# Designing a minibinder for a DprA winged helix domain

The target is the DprA winged helix domain-containing protein from Hydrogenophaga sp.

Target sequence: MKKGEDMHAQERIAKTPKAWAALSMPDLVGRRAHSLLLMANGRRSARELTALLGRDTVELADTLLKLGYLQPVKPMAFGDLDNA

Starting binder sequence: SAEEEVEFYEDLADDLEDLLRAAAAFGLKPIRRLRRRFKRERRRVKKIKSPRKRKRAVKRLIRRTVRKLKKILKANGLGGFGFGFLEVFAELQ

Computed backbone of the complex, before any changes:
Amino acid sequence: MKKGEDMHAQERIAKTPKAWAALSMPDLVGRRAHSLLLMANGRRSARELTALLGRDTVELADTLLKLGYLQPVKPMAFGDLDNA
Amino acid sequence: SAEEEVEFYEDLADDLEDLLRAAAAFGLKPIRRLRRRFKRERRRVKKIKSPRKRKRAVKRLIRRTVRKLKKILKANGLGGFGFGFLEVFAELQ
């Protein structure tokens, strides 16, 4: 079972090129999303971001992942089939 | 702990560096200069051995840089840029 985790509260997320474009456009995605995109630095988990940005941050992050603004960051040398 | 607090503010400094990078896309020379100075000052602050002193230095650097960024943006009709980060930082004070 390669993916036994349902939600990765410890999973780190990072910006994509789409996020960088959005960061340069005032009010494009709204204040909360702008903050989340900015603070998704590849070293913070969803739990850490929620502590900074408040409730519903996990839901917002999931939406931004699906829209291509964010991407998950895998630990180096993980060796998981998903990384191949 | 003091080391955890330093890491927290160093991550906020990374966020501010990313914000300055995004703001540099506006093509404003004062923003490019502010970004360059911020990066230089961050390297200096990272050499401080005491976590307590390093934390204070990072916080002060962020506060000063935020203040300057806000002034530059406001003067150029871009005062709404980065408001979400500024509110997060203000609430931590």

All structures and binding outcomes here come from computed models of the complex, not from measurements.

## E87M

Glu87, in the binder's fourth helix, makes no steady contact with the target. With E87M in place, the target is predicted to be engaged better than by the starting binder, and this becomes the working design.

Met87 finds no steady partner either. Elsewhere, binder Asp11 loses a backbone hydrogen bond to target Arg44, and binder Phe81 comes away from target Ser24. The contacts do not explain the gain.

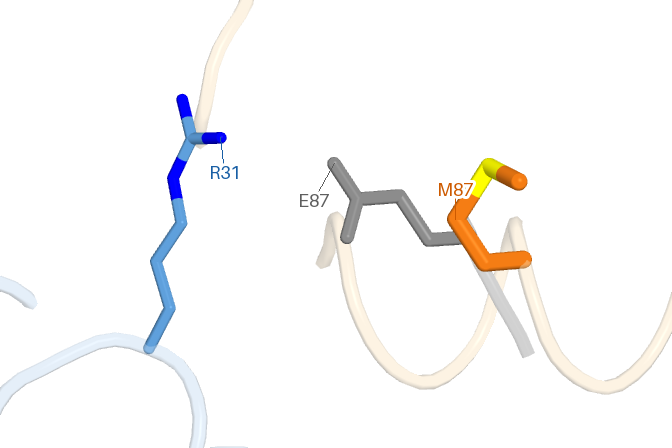
E87M near target Arg31, with the old side chain in gray, the new one in orange and the target in blue. These views use one predicted model apiece and draw its polar contacts as dashes; the text goes by what most predictions agree on, which may be fewer bonds.

## G82S

Gly82 lies in the binder loop before the fourth helix and just grazes target His34. With G82S, modelled binding is weaker than for the working design, so glycine stays.

Ser82 has no steady contact. Binder Phe81 shifts from target His34 to Leu23 and Ser24, while binder Val88 leaves target Leu52. Glycine allows backbone angles that other residues find costly, and the loop may need that freedom.

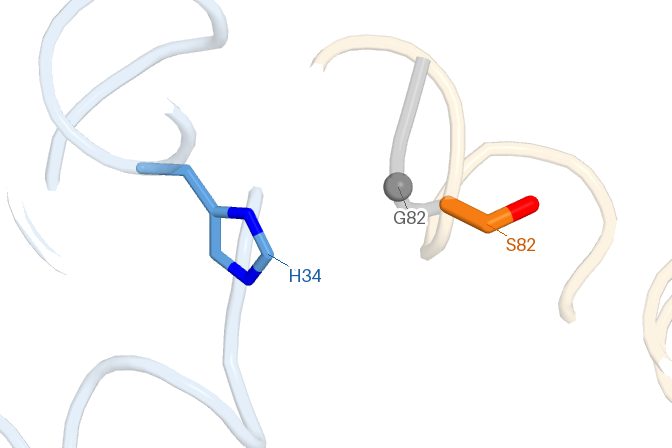
G82S beside target His34.

## A22R

Ala22, in the binder's first helix, rests against target Leu23 and forms a backbone hydrogen bond with target Ser24. A22R is predicted to be highly unfavorable for binding and is dropped.

The variant cannot be placed on the target with confidence. Alanine probably lets the two backbones approach closely, leaving no room for a long, charged arginine.

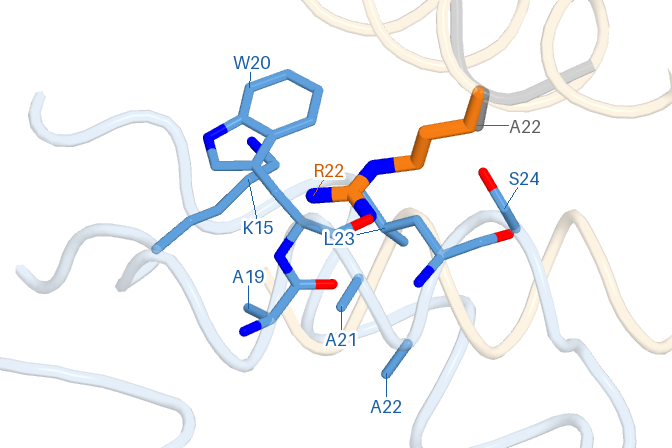
A22R laid onto the working design's pose, with target Lys15, Trp20, Leu23, Ser24 and their neighbors.

## L19F

Leu19, also in the binder's first helix, packs against target Leu38. On this prediction, L19F would make binding much weaker, so leucine remains.

No reliable binding arrangement emerges. Both side chains are hydrophobic, which suggests that shape matters: a flat, rigid ring may not fit where branched leucine does.

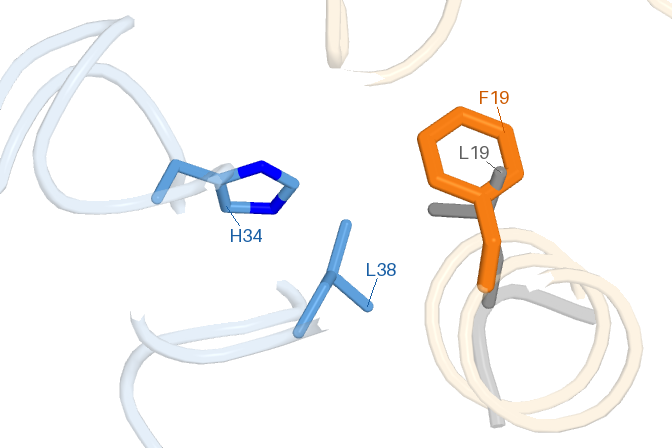
L19F with target His34 and Leu38.

## F85M

Phe85 reaches target Leu38 from the binder's fourth helix. With F85M in place, the target is expected to be engaged far worse than by the working design, and the change is discarded.

The model leaves the binder's position uncertain. Methionine is nonpolar but slimmer and more flexible, and it probably cannot replace the broad packing surface of the ring.

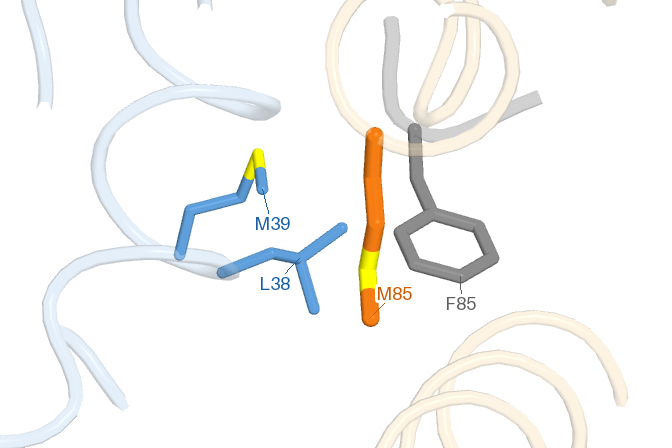
F85M with target Leu38 and Met39.

## F83L

Phe83, early in the binder's fourth helix, lies against target Arg31. With F83L, predicted binding is about the same as for the working design, which keeps phenylalanine.

Leu83 also packs against Arg31, although binder Gly84 loses a backbone hydrogen bond to target Ser35. Arginine has a nonpolar stretch behind its charged tip, and leucine seems to cover it adequately.

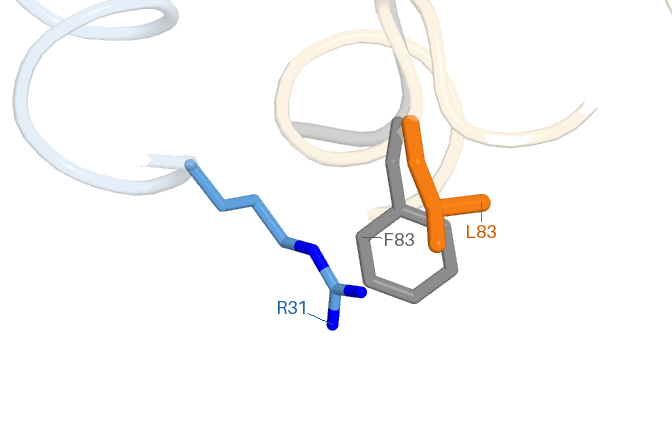
F83L next to target Arg31.

## F85S

Here serine replaces binder Phe85, the ring that meets target Leu38. F85S is computed to be very unfavorable for binding and is not kept.

There is no dependable model of the bound state. Small, polar serine would leave Leu38 poorly covered. Together with the methionine result, this suggests a need for both hydrophobic bulk and a suitable shape.

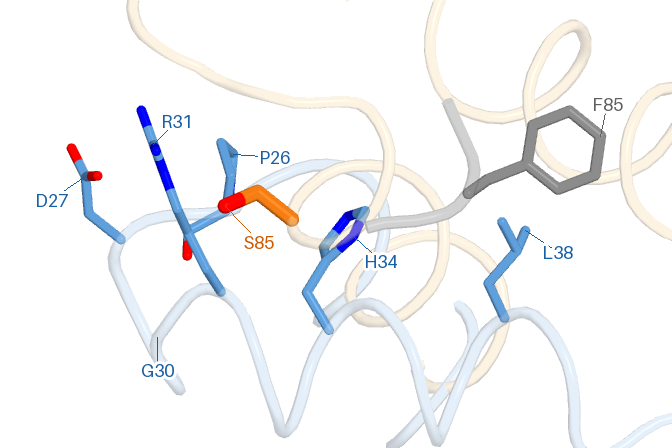
F85S overlaid on the working design's pose, with target residues including Arg31, His34 and Leu38.

## L19Y

Tyrosine takes the place of binder Leu19, another partner of target Leu38. The prediction is that L19Y would weaken binding greatly, so it is set aside.

The binder again has no well-defined placement. Tyrosine likely shares phenylalanine's poor fit, and it also brings a hydroxyl group into a nonpolar contact.

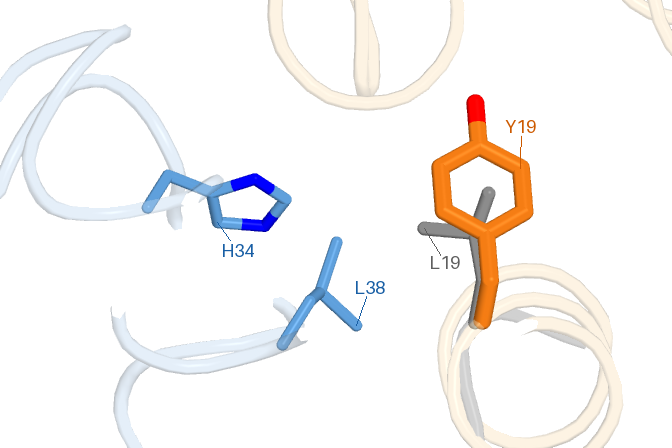
L19Y with target His34 and Leu38.

## A25M

Ala25, in the binder's first helix, only brushes target Ser24. With A25M, the modelled binder engages the target less well than the working design, so alanine stays.

Met25 does pack against Ser24, but an added contact need not be a useful one. A small polar residue offers little hydrophobic surface, perhaps too little to repay the cost of confining a larger side chain.

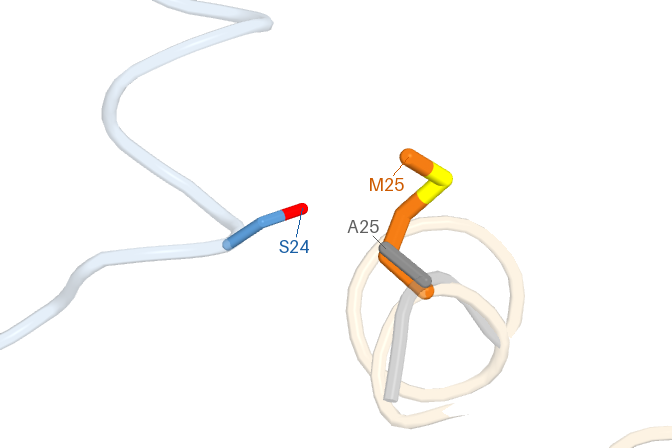
A25M beside target Ser24.

## V88S

Val88, in the binder's fourth helix, sits against target Met39 and Leu52. With V88S, binding is predicted to be far weaker than for the working design, and valine is retained.

The prediction settles on no trustworthy complex. Valine's branched hydrocarbon side chain suits these two greasy partners, whereas serine probably leaves a gap and puts a hydroxyl in unwelcoming surroundings.

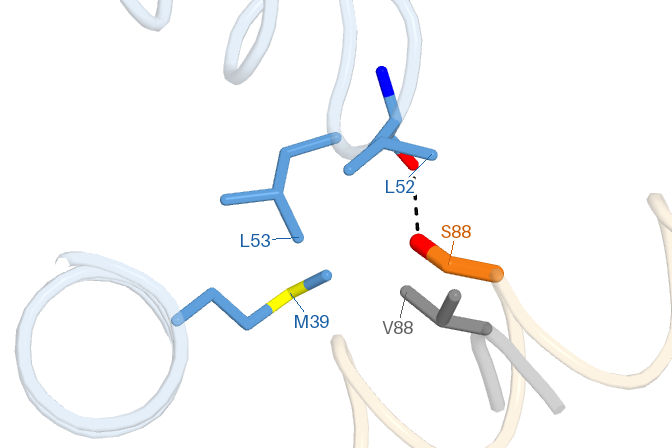
V88S with target Met39, Leu52 and Leu53.

## D14E

Asp14, in the binder's first helix, forms a salt bridge with Arg43 in a target loop. D14E is predicted to be favorable for binding, and it joins E87M in the working design.

Glu14 keeps the same salt bridge. Its extra methylene group may let the charges meet more comfortably, and glutamate generally suits a helix better than aspartate. Either could contribute, though the contacts themselves show no difference.

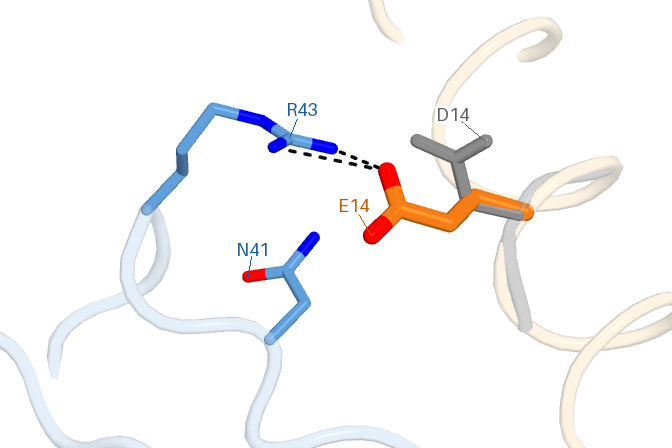
D14E with target Asn41 and Arg43.

## G82S with Glu14 present

Binder Gly82, still in faint contact with target His34, changes to serine in the updated working design. On this prediction, G82S would make binding weaker, and it is left out.

Ser82 again lacks a steady partner, but this time the other contacts hold. The earlier shifts of binder Phe81 and Val88 therefore cannot be the whole explanation, and a loop preference for glycine remains plausible.

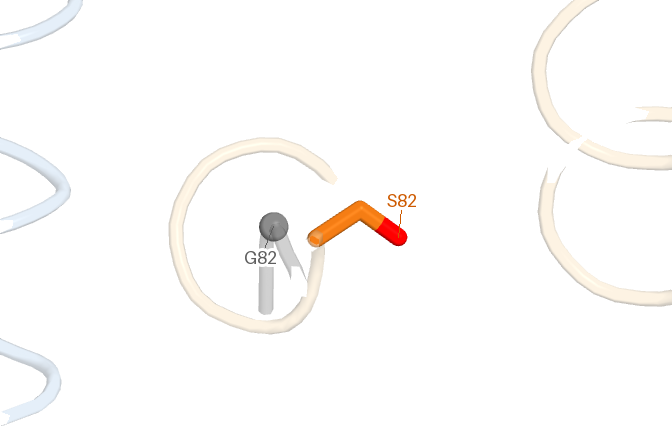
G82S, with no target residue close enough to be drawn.

## F83Y

This change adds a hydroxyl to binder Phe83, the ring lying on target Arg31. With F83Y, the target is predicted to be engaged about as well as by the working design, which stays as it is.

Tyr83 preserves the packing on Arg31. Since leucine, phenylalanine and tyrosine perform alike, the position seems to accept a range of sizable side chains with nonpolar surface.

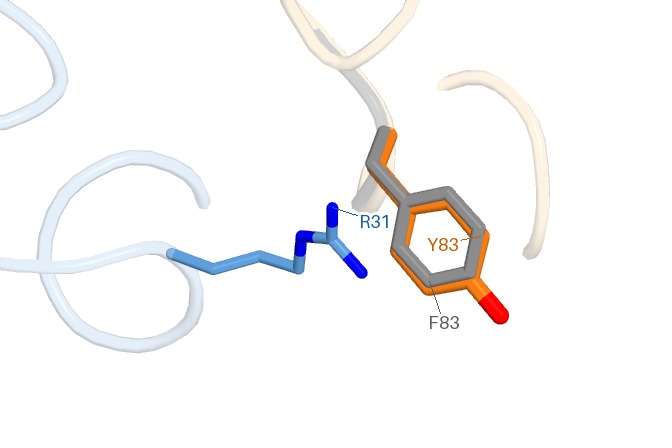
F83Y next to target Arg31.

## L19S

Binder Leu19, which contacts target Leu38, now becomes serine. With L19S, computed binding is much weaker than for the working design, so leucine stays.

The model cannot position this variant reliably. Serine presumably removes the hydrophobic packing that leucine supplies. With both larger rings and a smaller polar residue faring badly, the site appears to demand a close nonpolar fit.

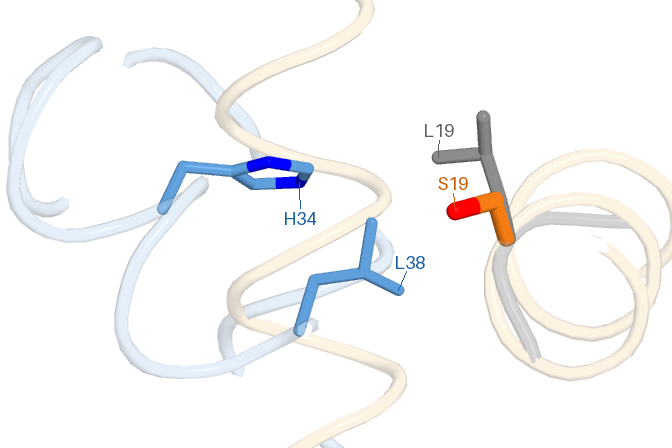
L19S placed on the working design's pose, with target His34 and Leu38.

## D18W

Asp18, in the binder's first helix, forms a salt bridge with target Lys15 and packs against target Trp20. D18W is expected to be strongly unfavorable for binding and is not carried forward.

Trp18 still touches Trp20, but the salt bridge is gone. Binder Arg21 also loses its packing on Trp20, and binder Ala22 its backbone hydrogen bond to target Ser24. The large ring likely does double harm, removing a charge pair and disturbing its neighbors.

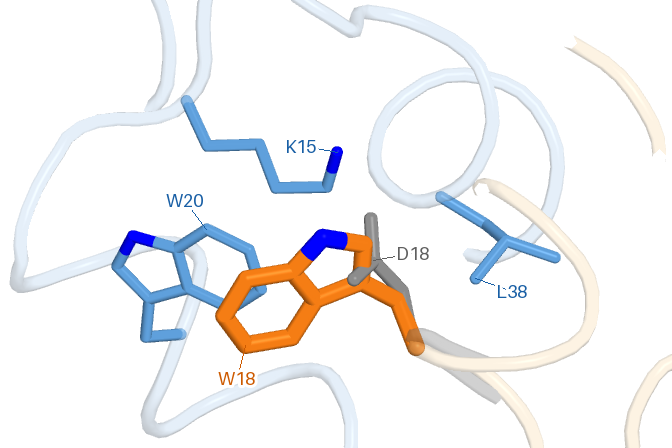
D18W with target Lys15, Trp20 and Leu38.

## A25Y

Tyrosine replaces binder Ala25, which has only a glancing contact with target Ser24. According to the model, A25Y would weaken binding, so alanine is kept.

Tyr25 packs against Ser24, as methionine did. Two quite different large side chains make this contact and both do worse, suggesting that extra bulk is unhelpful here.

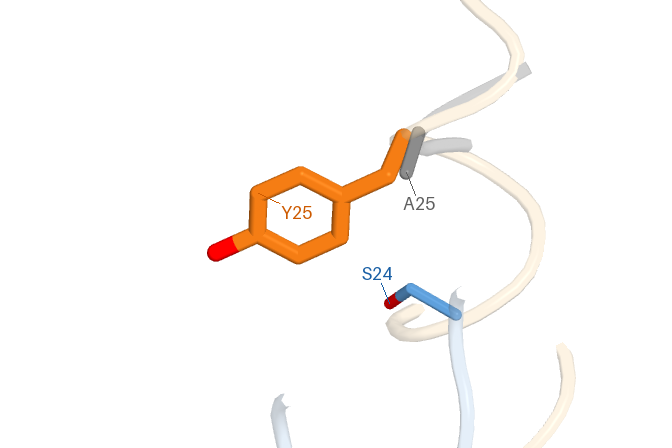
A25Y beside target Ser24.

## F26R

Phe26, in the binder's first helix, only lightly touches target Ser24 and Pro26 in the working design. With F26R in place, the target is predicted to be engaged better, and the change is adopted.

Arg26 donates a hydrogen bond to the backbone of target Ser24. Elsewhere, binder Gly82 gains a backbone hydrogen bond to target His34, and binder Phe81 moves from His34 to Ser24. Target Met39 now packs against binder Phe85 instead of Val88. Trading a loosely placed ring for a long hydrogen-bond donor probably suits this polar spot, though the accompanying shifts may also help.

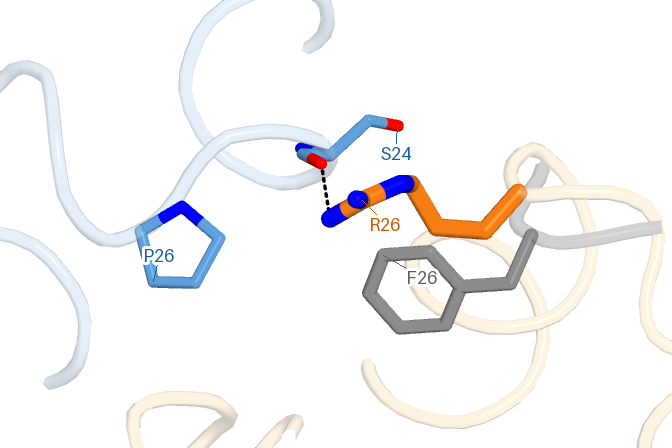
F26R with target Ser24 and Pro26.

## The final design

The best design carries D14E/F26R/E87M. Its predicted binding is far better than that of the starting binder, and its interface is modelled with confidence.

Final binder sequence: SAEEEVEFYEDLAEDLEDLLRAAAARGLKPIRRLRRRFKRERRRVKKIKSPRKRKRAVKRLIRRTVRKLKKILKANGLGGFGFGFLMVFAELQ

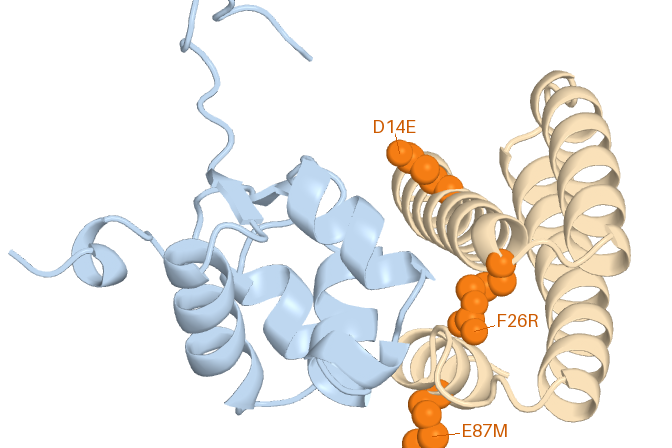
The whole final complex, with the target in pale blue, the binder in pale orange and the side chains that differ from the start as orange spheres.

## What this target wants from a binder

The predictions favor well-fitted hydrophobic side chains over target Leu38, Met39 and Leu52. Keep binder Leu19, Phe85 and Val88: serine is very costly at all three, as are aromatic rings at 19 and methionine at 85. Binder Phe8 also covers Leu52, although it was never varied.

They also favor acidic residues facing the target's basic ones. Binder Asp18 pairs with target Lys15 and should not give way to tryptophan, while glutamate is preferred to aspartate at binder position 14, opposite target Arg43. Binder Asp11 and Asp15, both untested, pair with target Arg43 and Arg44 respectively.

Near target Leu23 and Ser24, the models prefer small alanines at binder positions 22 and 25, and arginine at 26 to reach the target backbone. Glycine is favored over serine at binder position 82, in a stretch whose backbone hydrogen bonds to target His34 and Ser35. Binder position 83 is more forgiving, accepting leucine, phenylalanine or tyrosine against target Arg31, and methionine at binder position 87 is favored for reasons the contacts do not reveal. Avoid adding bulk merely to gain a contact, because in these predictions fit and matching chemistry count for more.